# Substitutions at a nanobody interface with a DUF551 protein

The target was a DUF551 domain-containing protein from Acinetobacter.

Target sequence: MDIQRIKELALANGFKLKEQVSGNMDLNAYVYDFANAIEREVKAQAVPEWISVEDNLPEFDVPVLATNMKFKEGKFWWVFERCDSDDGWVWSRFGSCLNEAYCDDYEITHWMPLPNAPQEPAND

Starting nanobody, numbered sequentially rather than by an antibody scheme: QVQLQESGGGLVQPGGSLRLSCAASGRTFNIISMSWFRQAPGKEREFVAVAVWRGGYTFYADSVQGRFTVSRDDAKNTVYLQMNSLKPEDTAVYYCAIAQRDESGKRENYWGQGTQVTVSA

The predicted pose of the binder on its target:
Amino acid sequence: MDIQRIKELALANGFKLKEQVSGNMDLNAYVYDFANAIEREVKAQAVPEWISVEDNLPEFDVPVLATNMKFKEGKFWWVFERCDSDDGWVWSRFGSCLNEAYCDDYEITHWMPLPNAPQEPAND
Amino acid sequence: QVQLQESGGGLVQPGGSLRLSCAASGRTFNIISMSWFRQAPGKEREFVAVAVWRGGYTFYADSVQGRFTVSRDDAKNTVYLQMNSLKPEDTAVYYCAIAQRDESGKRENYWGQGTQVTVSA
């Protein structure tokens, strides 16, 4: 977030410009420092990260990227779904859980949402 | 009840192409996906491809990636499988399957009767 936008938001929310050591009228430096700290915190929360299955589970029927972190990096991540069954649910590669005989039961520890499917670019 | 009817199978030479169709009829409500599976003689039925309704994703088995393309026609509740660069190991009965949720939210899966694809010189 740039300096001009921070100033606009601060003024809209009751902050005042004050004379600085330079003689210029501006927000106090700690207002910019606070705004940047808040932005950093929000962006860290918004950065895509692996979600532990112990913390949250995706909806059924939704393809997600999933992995087992116990297998070390680079080994195993793929598109999975939570697939419900009579005994609860299992992790299965998406599309393979259409028949209980074909339903894989993977041990998954973490997942994240997929991005939107690619779309053809608009023609020129 | 949902009924699935596959069509488009047949005999083709290696390197050839076929296009399979699968039309869903009857009581469809919330379609999750429509998929293709295949079963060669003496082998277990295996996943081939899936078209996901929500989000428009498609996924393929490694053995067909880059050669087969699944597509759908939402107005007809129909899925297609375009099979290019066919090989003798693609010889199998191809089955269409649908996963959906009924009006009460219960997951339902239905299978077609299959269509034979034979790739032979």

All structures and effects on binding were computed, not measured, and each outcome reflects how a structure prediction model judged the interface.

## CDR1 and CDR3 facing the target's Leu98 and Asp61

The first variant put phenylalanine in place of Ser33 in the binder's CDR1, and predicted affinity increased. Serine had only grazed the target's Leu98, whereas the ring lay against Phe94, Gly95 and Leu98 of that loop. The binder's Phe37 also gained contact with the target's Ser96. A large nonpolar side chain probably covered surface that serine had left open. Phe33 became part of the parent sequence, the best design so far, on which the next variant was built.

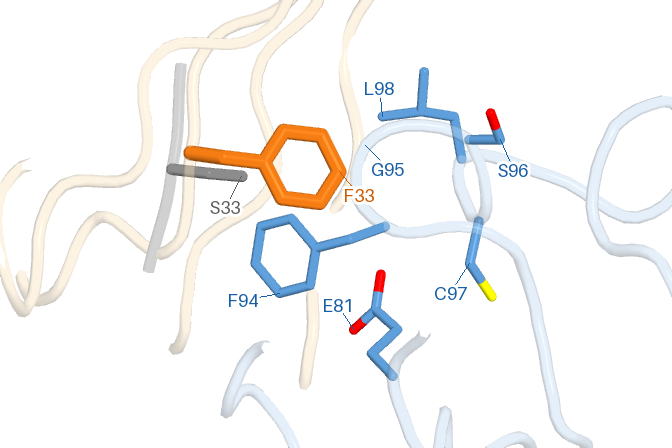
Phenylalanine (orange) in place of Ser33 (gray), with target residues in blue, including Phe94, Gly95 and Leu98. The close-ups each come from a single predicted structure, whose polar contacts are dashed; the text follows the consensus of the predictions, so the two can differ.

Threonine in place of Ala99 in CDR3 ranked worse than the parent sequence. Either residue made only marginal contact with the target's Leu98. Elsewhere, the binder's Phe33 and Phe47 lost their packing against the target's Gly95, and its Phe37 traded the target's Ser96 for Asn99. The branched side chain may have disturbed the loop's seating indirectly, and alanine stayed.

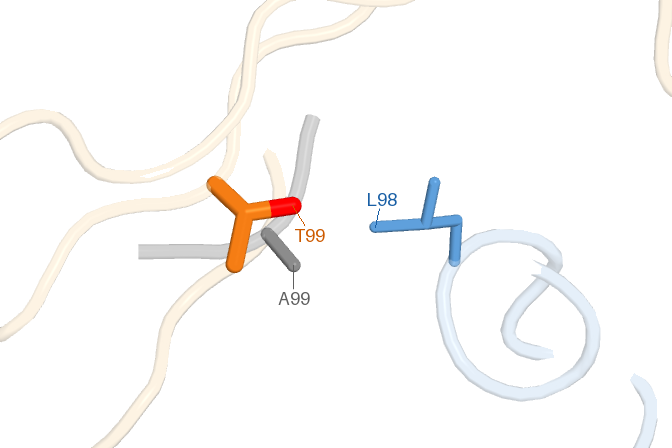
Threonine in place of Ala99, beside the target's Leu98.

Valine in place of Ile32, together with lysine in place of Arg101, was predicted to impair binding severely. In the parent sequence, Ile32 rested against the target's Asp61, and Arg101 formed salt bridges with its Asp61 and Asp84. The variant could not be placed reliably on the target. Lysine keeps the charge but lacks the broad guanidinium group that lets arginine span carboxylates. That may have mattered, although either substitution could have been responsible, and neither was kept.

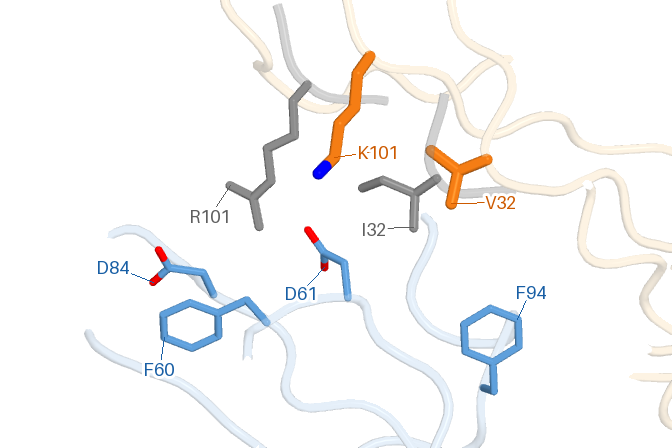
Valine in place of Ile32 and lysine in place of Arg101, with the target's Phe60, Asp61, Asp84 and Phe94.

## CDR2 and the ends of CDR3

With tyrosine in place of Phe59 in CDR2, predicted affinity decreased. Phenylalanine had touched the target's Pro63 and Val79, while tyrosine touched Trp78 and Val79. The binder's Tyr57 lost contact with Pro63 as well. Accommodating the added hydroxyl may have drawn these rings away from the proline, so Phe59 remained.

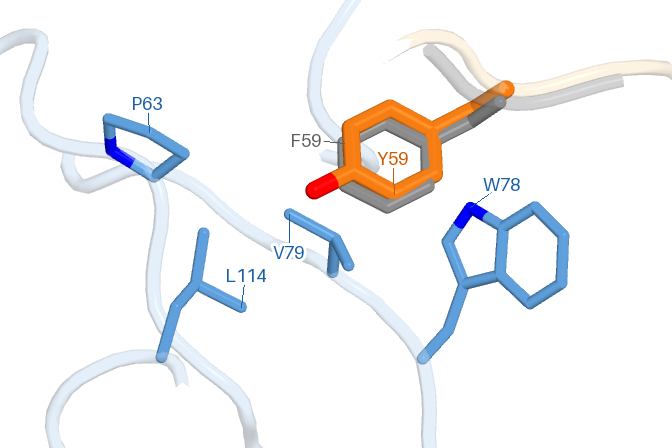
Tyrosine in place of Phe59, among the target's Pro63, Trp78, Val79 and Leu114.

Threonine in place of Ala97, at the start of CDR3, was inferior by the score and was dropped. Alanine's methyl group had sat against the target's Leu98, but threonine scarcely reached it despite being larger. The position seemed to suit a small nonpolar group.

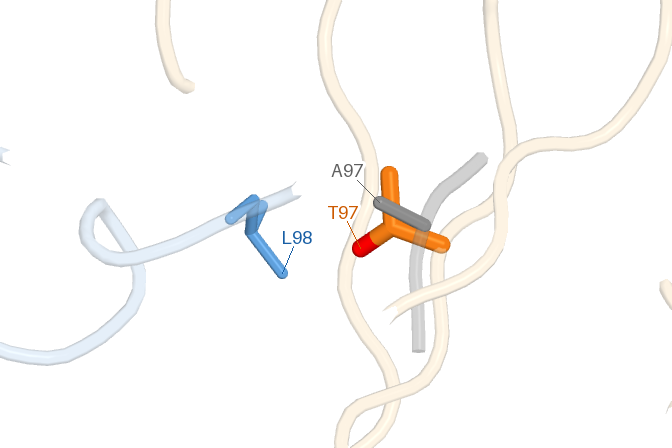
Threonine in place of Ala97, next to the target's Leu98.

A variant with asparagine in place of Gly56 in CDR2 ranked far worse and yielded no trustworthy binding geometry. Glycine had merely brushed the target's Ala117, so the contacts did not explain the result. The loop may need a backbone shape that glycine adopts more easily. Gly56 was retained.

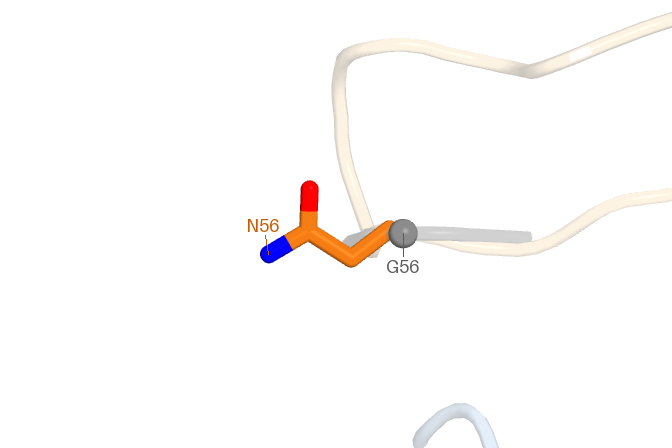
Asparagine in place of Gly56, overlaid on the parent sequence's pose, with no target residue near enough to draw.

Serine in place of Asn109, near the end of CDR3, was predicted to improve binding. Like asparagine, it lay against the target's Leu98 and hydrogen-bonded to that residue's backbone, but it also bonded to the backbone of the target's Asn99. A compact hydroxyl plausibly fitted this loop edge better than an amide. Ser109 joined Phe33 in the parent sequence.

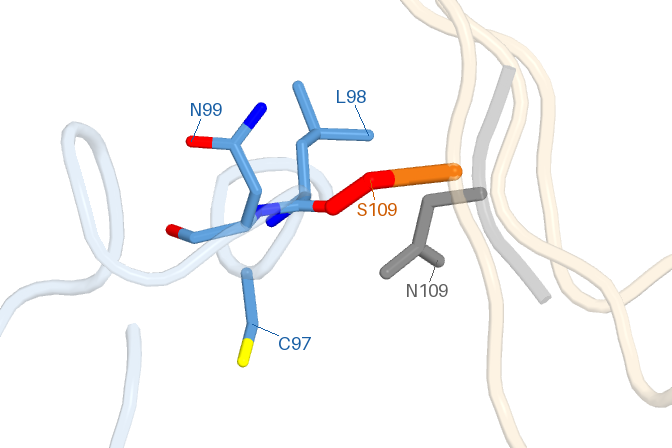
Serine in place of Asn109, alongside the target's Cys97, Leu98 and Asn99.

The next variant carried tryptophan in place of Tyr57 and asparagine in place of Lys106, and it was expected to be a much weaker binder. Tyrosine had contacted the target's Leu114 and Ala117. Tryptophan instead met Val62, Pro63, Leu114 and Pro115, with a hydrogen bond to the Pro115 backbone. Binder position 106 had no persistent contact in either form.

The whole binder also shifted. Its Phe33 and Ser35 left the target's Gly95 and picked up Asp61 and Asn99 respectively, while its Phe37 moved from the target's Ser96 to Asn99. The bulkier ring may have gained local contact at the expense of the overall fit, but its effect was not isolated. Both substitutions were discarded.

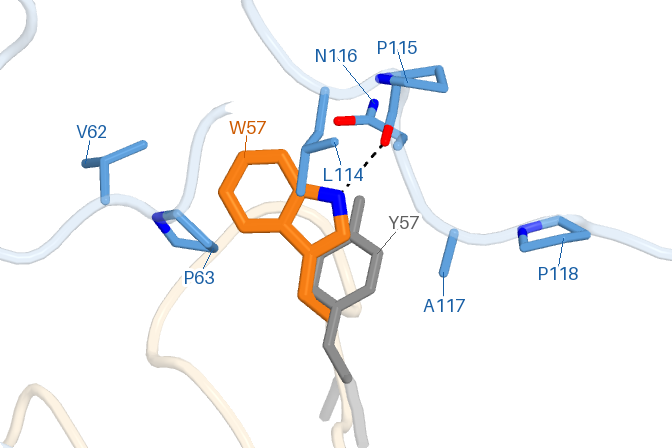
Tryptophan in place of Tyr57, with the target's Val62, Pro63 and Leu114 through Pro118.

Predicted affinity decreased with asparagine in place of Val50 and threonine in place of Ser109. Asn50 still touched the target's Phe94 and Gly95, but brought a polar amide to a largely nonpolar patch. Thr109 stayed against the target's Leu98 while losing serine's hydrogen bonds to the Leu98 and Asn99 backbone. Either change could have outweighed the new packing of the binder's Phe37 and Phe59 against the target's Tyr102 and Phe94, respectively. The parent sequence stood.

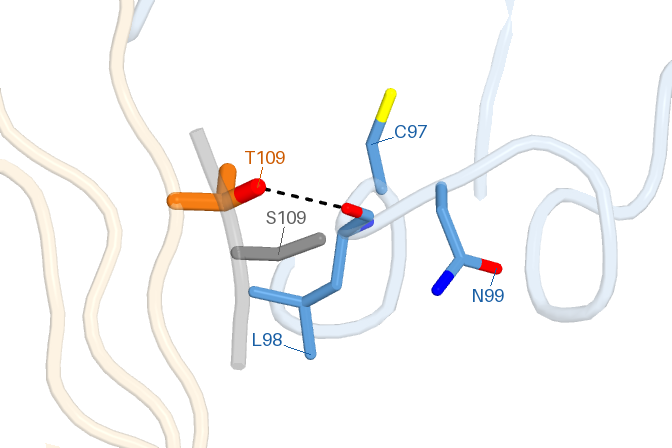
Threonine in place of Ser109, near the target's Cys97, Leu98 and Asn99.

Methionine in place of Tyr57 was far inferior by the score and was not kept. Tyrosine had rested on the target's Leu114 and Ala117, whereas this variant had no dependable placement. A flexible chain was probably a poor replacement for a flat, rigid ring on that surface.

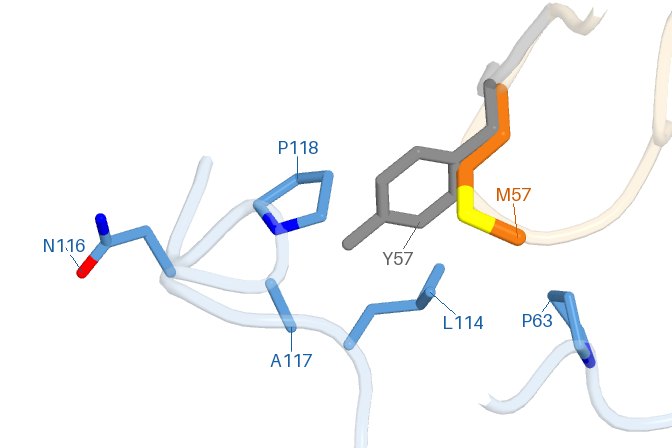
Methionine in place of Tyr57, overlaid on the parent sequence's pose, with target residues including Pro63, Leu114 and Ala117.

Isoleucine in place of Thr28 in CDR1, combined with serine in place of Val52 in CDR2, ranked better. Position 28 made no lasting target contact before or after, and Ser52 touched the target's Phe94 as valine had. The binder's Phe59 now reached Phe94 too. The smaller serine may have made room for this, but neither substitution could be credited alone. Both entered the parent sequence.

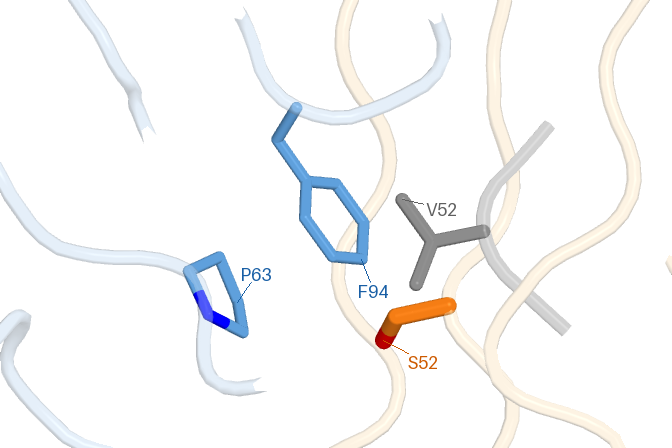
Serine in place of Val52, with the target's Pro63 and Phe94.

## CDR3 facing the target's Asp61 and Glu81

With tryptophan in place of Arg107, predicted affinity decreased sharply. Arginine had formed salt bridges with the target's Asp61 and Glu81, lain against Cys83 and hydrogen-bonded to the Cys97 backbone. No reliable complex emerged for the variant, presumably because a bulky neutral ring could not complement the acidic patch. Arg107 stayed.

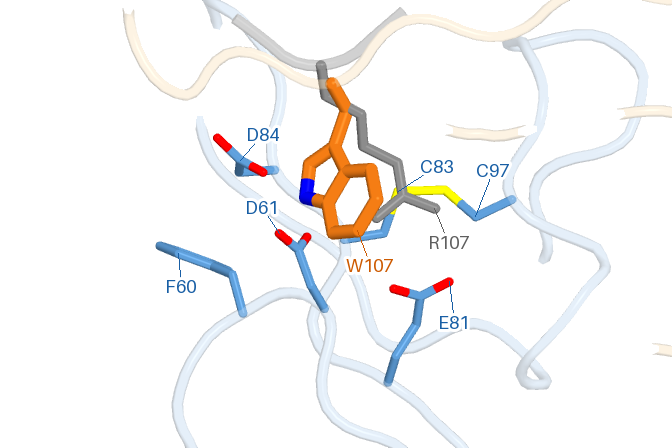
Tryptophan in place of Arg107, overlaid on the parent sequence's pose, with target residues including Asp61, Glu81, Cys83 and Cys97.

Histidine in place of Arg107 ranked far worse than the parent sequence and was also set aside. Its position on the target was likewise uncertain. Histidine is shorter than arginine and mostly uncharged at neutral pH, so both replacements suggested that the site called for positive charge and long reach.

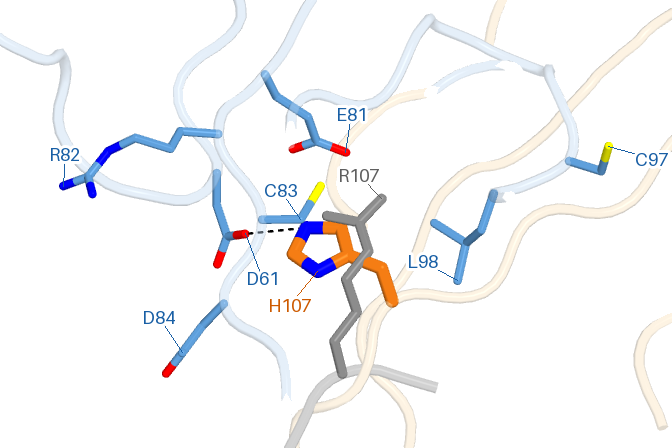
Histidine in place of Arg107, with target residues including Asp61, Glu81, Cys83 and Cys97.

## CDR1 and CDR3 around the target's Phe94 loop

Alanine in place of Phe33, paired with glutamine in place of Ser109, was predicted to impair binding greatly. Ala33 kept contact with the target's Phe94 but lost Gly95 and Leu98. Gln109 touched the target's Leu98 without serine's backbone hydrogen bond. The binder's Arg107 also lost its bond to the target's Cys97, and its Trp111 left the target's Tyr102. The result was consistent with the earlier gains from Phe33 and Ser109, and both were retained.

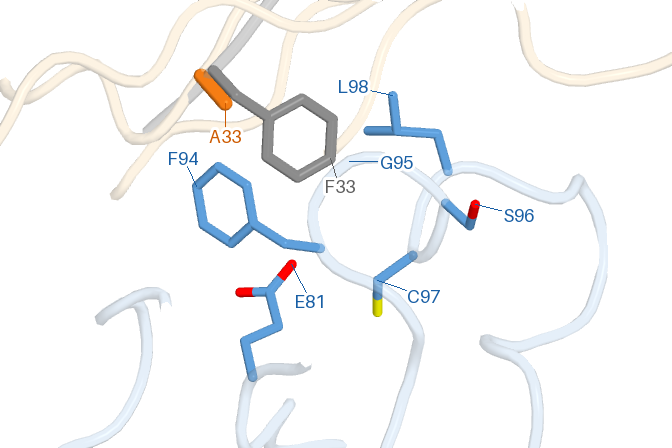
Alanine in place of Phe33, with the target's Glu81 and Phe94 through Leu98.

A variant with tyrosine in place of Phe33 and asparagine in place of Arg101 was expected to be a far weaker binder. Tyr33 kept the target's Phe94 and Gly95, exchanged Leu98 for Cys97, and hydrogen-bonded to the Ser96 and Cys97 backbone. The binder's Ala97 and Trp111 gained contact with that cysteine, but its Phe37 and Ala97 lost Leu98, and its Ile32 lost Phe94.

Asn101 offered only a hydrogen bond to the target's Asp61, where arginine had made salt bridges with Asp61 and Asp84. Lost charge pairing, poorer coverage of Leu98, or both may have outweighed the new bonds. Neither substitution was adopted.

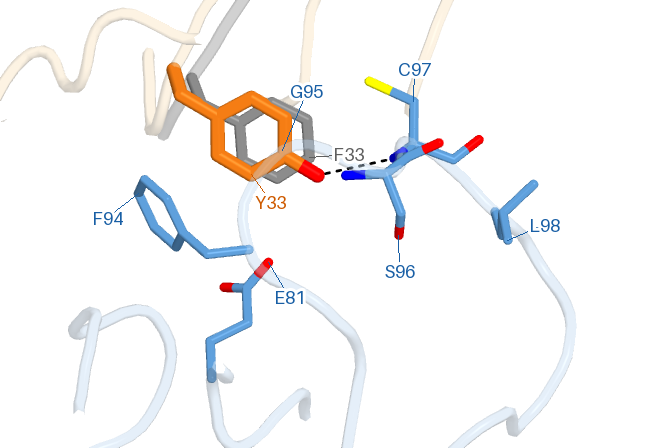
Tyrosine in place of Phe33, with the target's Glu81 and Phe94 through Leu98.

## The interface as a whole

The best design carried isoleucine in place of Thr28, phenylalanine in place of Ser33, serine in place of Val52 and serine in place of Asn109. It ranked far better than the starting nanobody, and its interface was predicted with moderate confidence.

Final sequence: QVQLQESGGGLVQPGGSLRLSCAASGRIFNIIFMSWFRQAPGKEREFVAVASWRGGYTFYADSVQGRFTVSRDDAKNTVYLQMNSLKPEDTAVYYCAIAQRDESGKRESYWGQGTQVTVSA

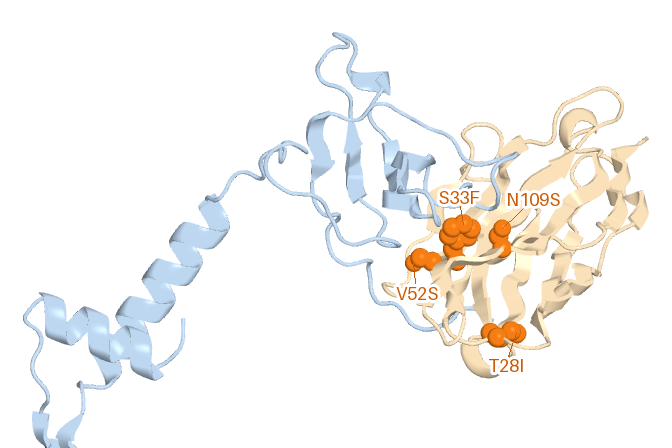
The final complex, with the target in pale blue, the binder in pale orange and the side chains that differ from the start as orange spheres.

The predictions favored nonpolar coverage of the target's loop from Phe94 to Leu98. The binder supplied it through Phe33, supported by Val50, a small Ala97 and the framework residues Phe37, Phe47 and Trp111, while Ser109 bonded to the loop's backbone. They also favored keeping arginine at binder positions 101 and 107 against the target's Asp61, Glu81 and Asp84, and keeping the binder's Tyr57 and Phe59 against the target surface around Pro63, Val79 and Leu114. The binder's Ile28 and Ser52 were supported only as a pair.

The predictions argued against neutral rings at binder position 107, threonine at 97 or 99, methionine at 57, tyrosine at 59 and asparagine at 56. Variants that added local contacts were still disfavored when they also gave up salt bridges or shifted the binder on the Phe94 loop.